Substitutions in a minibinder against a PIN domain protein

The target was a PIN domain-containing protein, a member of a family best known for its nucleases. The binding site combined helix, strand and loop residues, with hydrophobic side chains lying among both acidic and basic ones.

Target sequence: MQPVILDTDVASLSHKRRLPGPLATRLIGRRPLITFVTYGELAKWTEIRHWGTRSRQELADWLSGIAVLPGDEVVAGTWGRLSAAGVQRGRPRPINDMWIAACALTYDLPLATLNIKDYEDFQAHHGLRLLGID

Starting minibinder, 91 residues: SAIPVETEIEILRSQFERVAAEAPPNGHGARARALLERFIALLADPNADREEVARVGKELGDALRKFNPSPRGTLFAEYVKRLGKQRAASN

Folding the sequences together gives this model.
């Protein structure tokens, strides 16, 4: 299977079986992955929304089948280069988007997102590949 | 937190095919591919010699730099060398 990284919104909607059909179709036959950042953002969401035991278990079951890309020193090196380049262009990006992009670039994998515009700077300047809804 | 070996192999193959698609015609591709297949076989073998995993990872990385010296090829070369070292250090 060809691997693909899900951003946080795509992961959340996929777990809930609410991903829009056009993007869901493009993910058929691909191995979904998430980043350590998305894992943390999902965990944060369950706390802020005060999820009950059943909802937490359903998320845990879904996550048990998903590989999580770690934030190791190679990913951190990529993040540093992205951050510096954004500052130098006068276009600093949100810190968590930079971590997700850094994972995708380090592993050279496409990122599935419903918010193409949030990642366009990384695509244009760093070659990040995006899967979205046209 | 560890990527399953099956998924790791899928990632390596995906990265290699992209590097190969971009590479100039230079004759280094056959060696790089042979080393990729050797490295994958070592990663899939739970009894693999740890020093051999690291050595083949290094050889593959060096071969990839010759095959595709672009930033993408260089980044992939660094990735396979580090993966080989990490798997050699695991226990």
């Amino acid at each position: 299977m060809q691997p693909v990284i899900l951003d946080t919104d795509v992961a959340s909607l996929s777990h809930k079986r609410r991903l829009p059909g056009p993007l869901a179709t493009r993910l058929i036959g691909r191995r979904p992955l998430i980043t350590f950042v998305t894992y943390g953002e999902l965990a944060k969401w369950t706390e802020i929304r005060h999820w009950g035991t059943r909802s937490r278990q359903e998320l845990a079951d879904w996550l048990s089948g998903i590989a999580v890309l770690p934030g190791d020193e190679v990913v951190a090196g990529t993040w540093g280069r992205l951050s510096a380049a954004g500052v130098q262009r006068g276009r600093p990006r949100p810190i968590n988007d930079m971590w997700i992009a850094a994972c995708a670039l380090t592993y050279d994998l496409p990122l599935a997102t419903l918010n193409i515009k949030d990642y366009e700077d990384f695509q244009a300047h760093h070659g990040l590949r995006l899967l979205g809804i046209d | 937190s560890a990527i399953p070996v099956e998924t790791e192999i899928e990632i390596l193959r995906s990265q290699f095919e992209r590097v190969a698609a971009e590479a100039p015609p230079n004759g280094h591709g056959a060696r790089a591919r042979a080393l990729l297949e050797r490295f994958i076989a070592l990663l899939a073998d739970p009894n693999a010699d740890r020093e051999e995993v690291a050595r083949v990872g290094k050889e593959l990385g060096d071969a990839l730099r010759k095959f595709n010296p672009s930033p993408r090829g260089t980044l992939f070369a660094e990735y396979v060398k580090r993966l080989g070292k990490q798997r050699a250090a695991s226990n």

All structures and outcomes here were computed, so each verdict describes the predicted quality of an interface and rests on no experiment.

In the starting design, binder loop residue I3 lay against target L69 and P70. Binder helix 1 ran from target M1 and R31 to Y107, D108 and R129, while helix 4 reached from target D108 across T106 to E73 and V74. Each mutant was made from, and compared with, the best design so far, called the template.

The first mutant, Q15→E/L75→K, was predicted to be strongly deleterious. In helix 1, Q15 had hydrogen-bonded to the backbone of target Y107, and in helix 4, L75 had packed against target T106. With both positions charged, the binder could not be placed reliably. Burying either charge may have been costly, but their effects could not be separated.

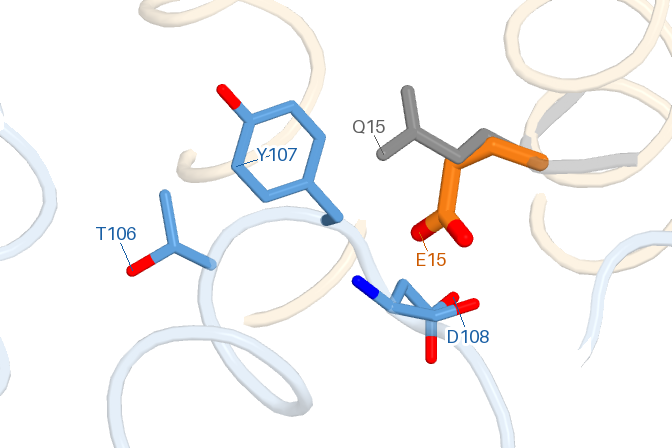
Q15→E overlaid on the template's pose, with the old side chain in gray, the new one in orange, and target T106, Y107 and D108 in blue. These views use one predicted model apiece and draw its polar contacts as dashes; a bond that most other predictions lack is treated as absent in the text.

E10→K, in helix 1, brought a large predicted loss. The glutamate had touched target M1 and formed a salt bridge with target R31. Lysine probably turned that attraction into repulsion, and no dependable binding mode emerged.

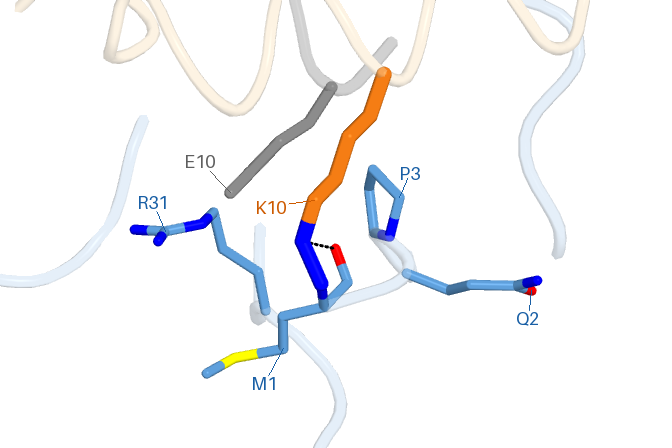
E10→K beside target M1, Q2, P3 and R31.

E10→F/Y79→E ranked far lower. It removed both the acid that paired with target R31 and the helix 4 ring that rested on target Y107. The modelled complex was uncertain, and either substitution could have been responsible.

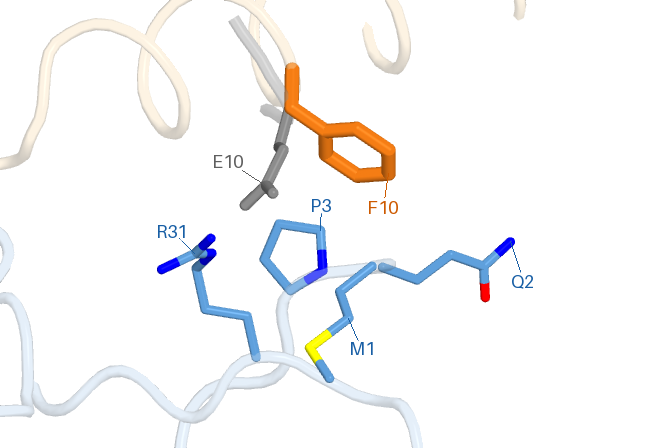
E10→F with target M1, Q2, P3 and R31.

With S14→W, in helix 1, predicted affinity fell. Serine had only grazed target Q2, P3 and L109, whereas tryptophan packed against these and R129 and hydrogen-bonded to the target backbone at D108. However, binder I11 lost its contact with target Y107, suggesting that the bulky ring disturbed neighboring packing.

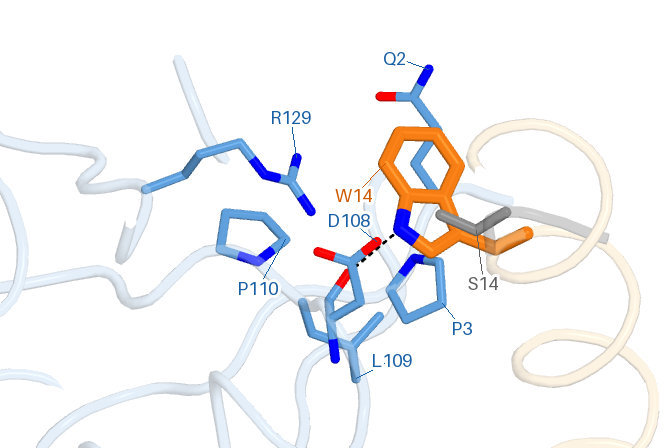
S14→W among target Q2, P3, D108, L109 and R129.

I3→W/E10→R was predicted to be very harmful. It enlarged the loop residue on target L69 and P70 and again set a positive charge opposite target R31. No trustworthy pose resulted. Charge reversal alone might have sufficed, so the tryptophan's effect remained unknown.

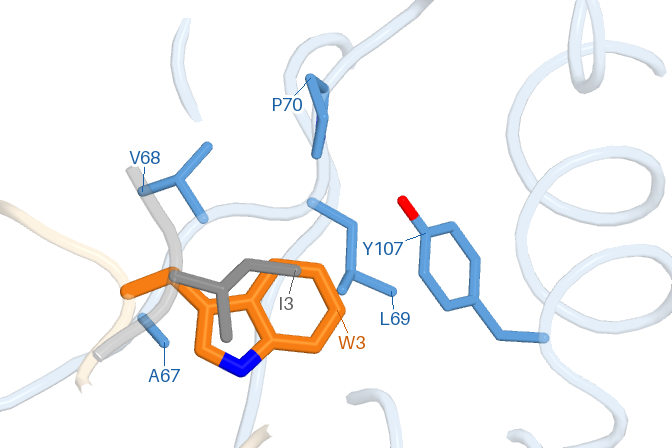
I3→W overlaid on the template's pose, near target L69, P70 and Y107.

Predicted affinity fell steeply for E10→V/R18→Y. Both helix 1 residues had formed salt bridges, E10 with target R31 and R18 with target D108. Their uncharged replacements could supply neither, which may explain why the binder's placement became uncertain.

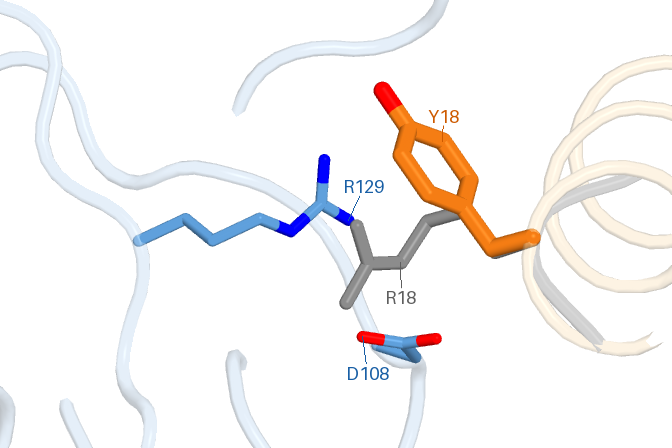
R18→Y overlaid on the template's pose, beside target D108 and R129.

R82→H, in helix 4, was predicted to be beneficial. Arginine had packed against target E73 and V74, forming a salt bridge with E73. Histidine gave up the bridge but kept the packing and added a hydrogen bond to target D72, while binder Q15 gained contact with target D108. The compact polar ring apparently suited this acidic patch, and the mutant became the template.

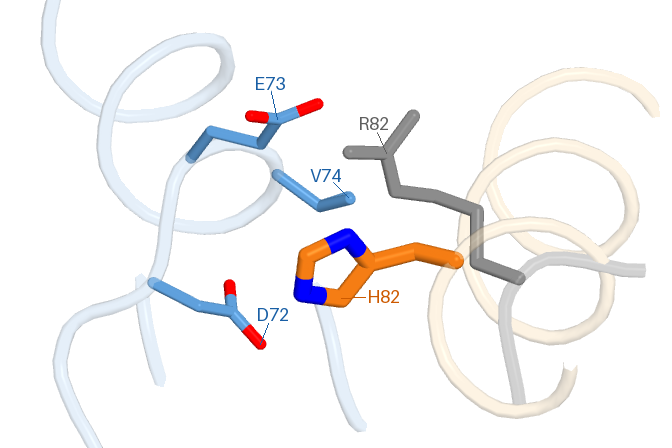
R82→H with target D72, E73 and V74.

On this template, E10→K ranked far lower. Glutamate had touched target P3 and paired with target R31, and lysine again left the binder without a convincing pose. Histidine at binder position 82 evidently could not offset the charge reversal.

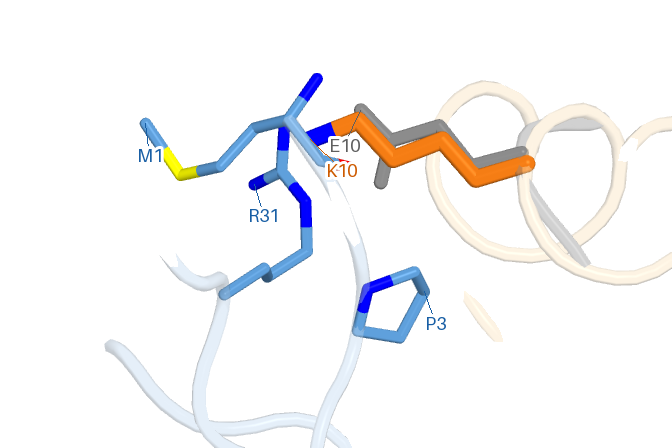
E10→K overlaid on the template's pose, near target M1, P3 and R31.

E78→F, in helix 4, gave a predicted loss. Glutamate had made only marginal contact with target V74 and R81. Phenylalanine settled against V74, and binder H82 gained a hydrogen bond to target E73, but binder E10 lost contact with target P3. These changes did not clearly explain the result.

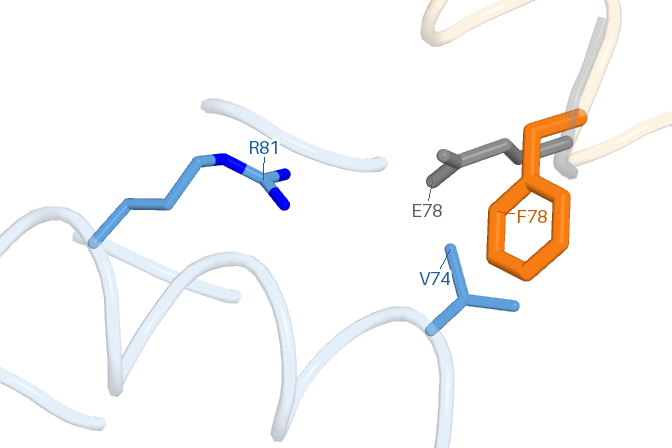
E78→F beside target V74 and R81.

I11→W, in helix 1, was predicted to be severely deleterious. Isoleucine had fitted against target Y107 and L109. The mutant had no reliable pose, probably because this hydrophobic spot could not hold so large a ring.

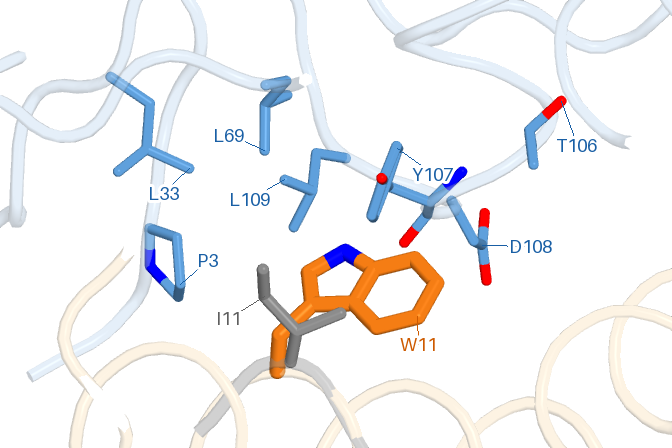
I11→W overlaid on the template's pose, among target P3, L33, Y107 and L109.

E10→F/E78→L was predicted to be neutral. F10 traded the salt bridge with target R31 for packing against target Q2 and P3, while L78 only brushed target V74. Binder E6 took over the pairing with R31, and binder S1 hydrogen-bonded to the backbone of target S64. The replacement bridge may have compensated for the missing one. The template stayed unchanged.

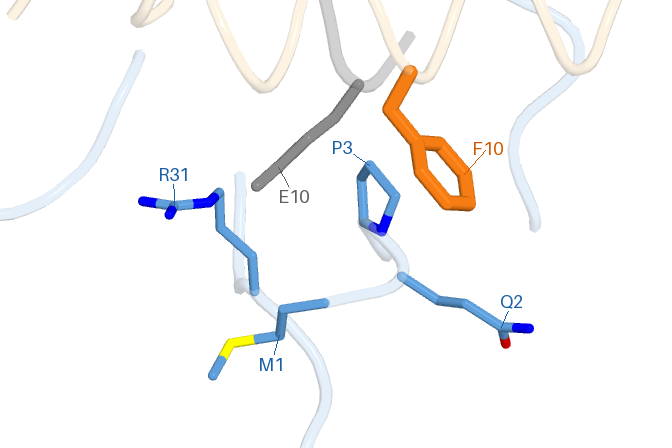
E10→F near target M1, Q2, P3 and R31.

T7→I/R18→H, both in helix 1, produced a predicted gain. Isoleucine kept threonine's contact with target R31 and also reached target A67. R18 had paired with target D108 but sat close to the positive target R129, whereas histidine hydrogen-bonded to D108 and still touched both. Added hydrophobic packing, relief of repulsion, or both may have helped, although binder E10, I11 and Q15 each lost some packing. Both substitutions joined H82 in the template.

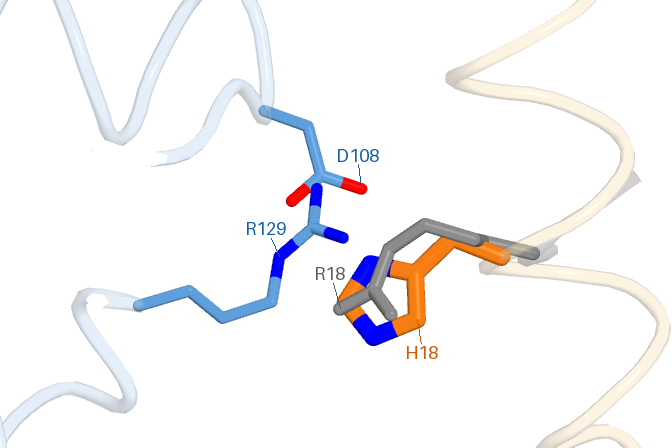
R18→H with target D108 and R129.

L75→I/H82→F, both in helix 4, ranked lower. Position 75 still touched target T106, and phenylalanine covered target D72, E73 and V74, where histidine in this template reached only the last two. Elsewhere, binder R72 came near the like-charged target R129, binder H18 lost contact with R129, and binder Q15 lost its hydrogen bond to target Y107. These shifts may have mattered, but could not be assigned to either substitution.

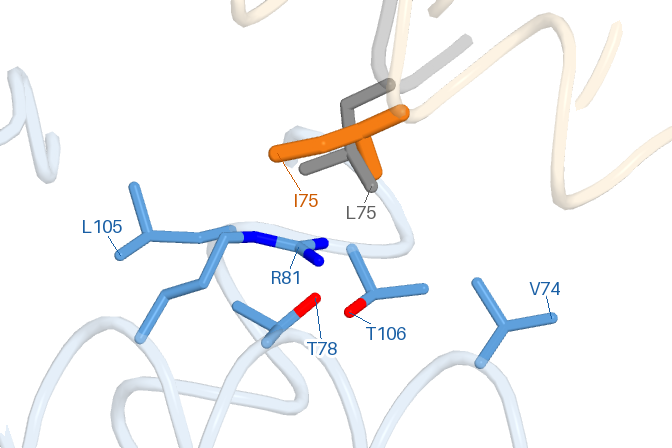
L75→I among target V74, T78, R81, L105 and T106.

Y79→V was predicted to be harmless, but offered no clear gain. Valine preserved tyrosine's contact with target Y107 and added T106, so the ring seemed dispensable. Other changes appeared to balance, including new packing of binder I11 against target P3 and L33 and loss of the hydrogen bond from binder Q15 to target Y107. The template kept its tyrosine.

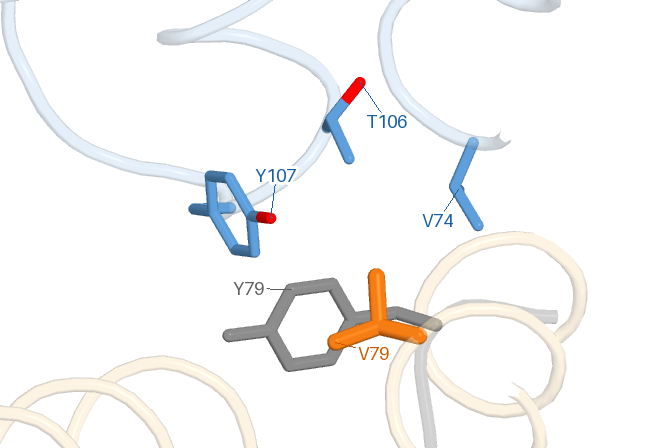
Y79→V beside target V74, T106 and Y107.

I11→L was predicted to be harmful. Isoleucine in this template touched target Y107, while leucine also reached target P3, L33 and L109. Binder Q15 lost its hydrogen bond to the Y107 backbone, but that had also happened in the neutral Y79→V mutant, so the contacts left the loss unexplained.

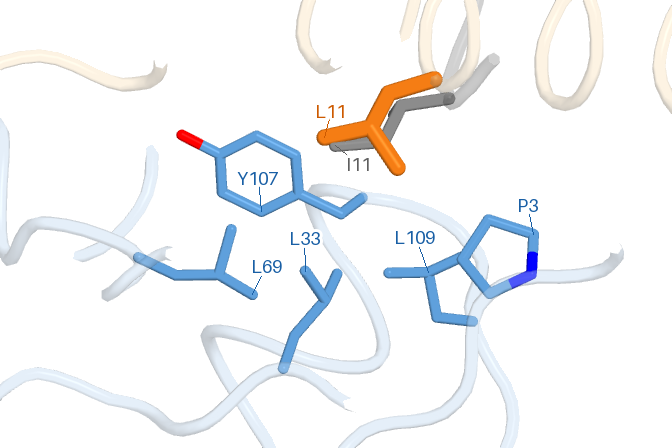
I11→L among target P3, L33, Y107 and L109.

L75→F lowered predicted affinity. The ring retained leucine's contact with target T106 and extended to target T78, but a salt bridge that this template made between binder E78 and target R81 disappeared. The extra bulk may have disrupted that neighboring pair.

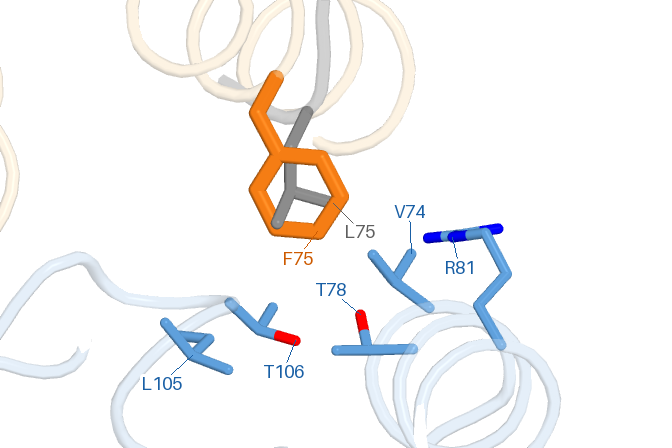
L75→F with target T78, R81 and T106.

E10→F alone gave a large predicted loss. Phenylalanine lay against target M1, Q2 and P3, but the salt bridge with target R31 was gone, and binder H18 lost contact with target R129. Unlike in E10→F/E78→L, binder E6 formed no replacement bridge, which supported the inference that R31 needed an acidic partner.

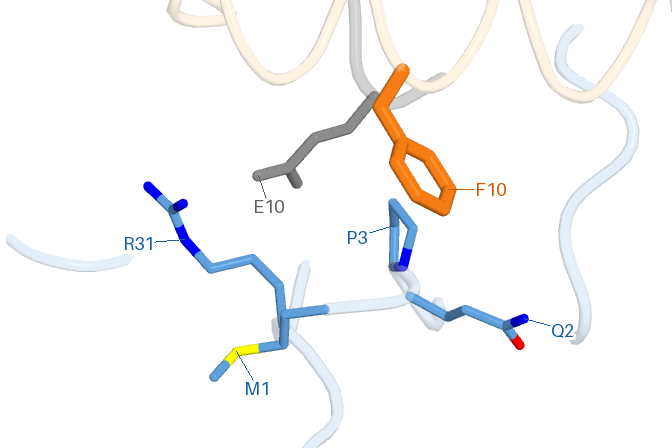
E10→F alongside target M1, Q2, P3 and R31.

The best design overall carried T7→I/R18→H/R82→H. It ranked far higher than the starting design, and its interface was predicted with confidence.

Final sequence: SAIPVEIEIEILRSQFEHVAAEAPPNGHGARARALLERFIALLADPNADREEVARVGKELGDALRKFNPSPRGTLFAEYVKHLGKQRAASN

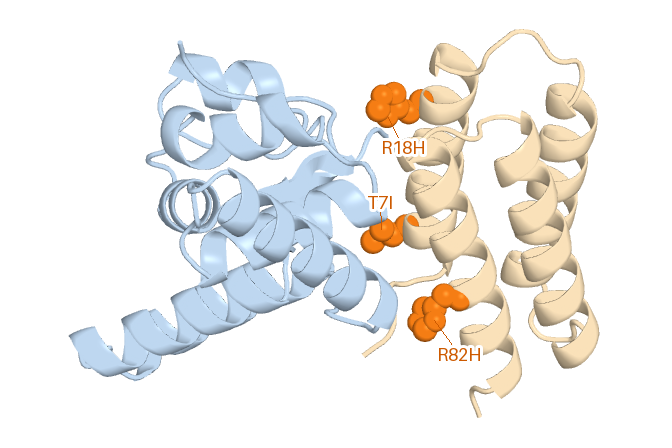
The whole final complex, with the target in pale blue, the binder in pale orange, and side chains that differ from the start as orange spheres.

Above all, the predictions favored an acid facing target R31, supplied by binder E10. Around it, they favored isoleucine at binder position 11 against target Y107 and, tested only as a pair, isoleucine at 7 with histidine at 18 beside target D108 and R129. On helix 4, they preferred leucine at 75 against target T106 and histidine at 82 near target E73 and V74, while position 79 accepted tyrosine or valine. The best model also retained binder I3 on target L69 and P70, hydrogen bonds from binder Q15 to the target backbone, and salt bridges from binder R72 and E78 to target D108 and R81, respectively.

The predictions disfavored a positive charge at binder position 10, leaving target R31 unpaired, and large aromatic rings at binder positions 11, 14, 75 and 78. New charges at 15, 75 and 79 also fared poorly, though they appeared only in double mutants. Extra contacts alone were a poor guide, since several substitutions touched more of the target and still ranked lower.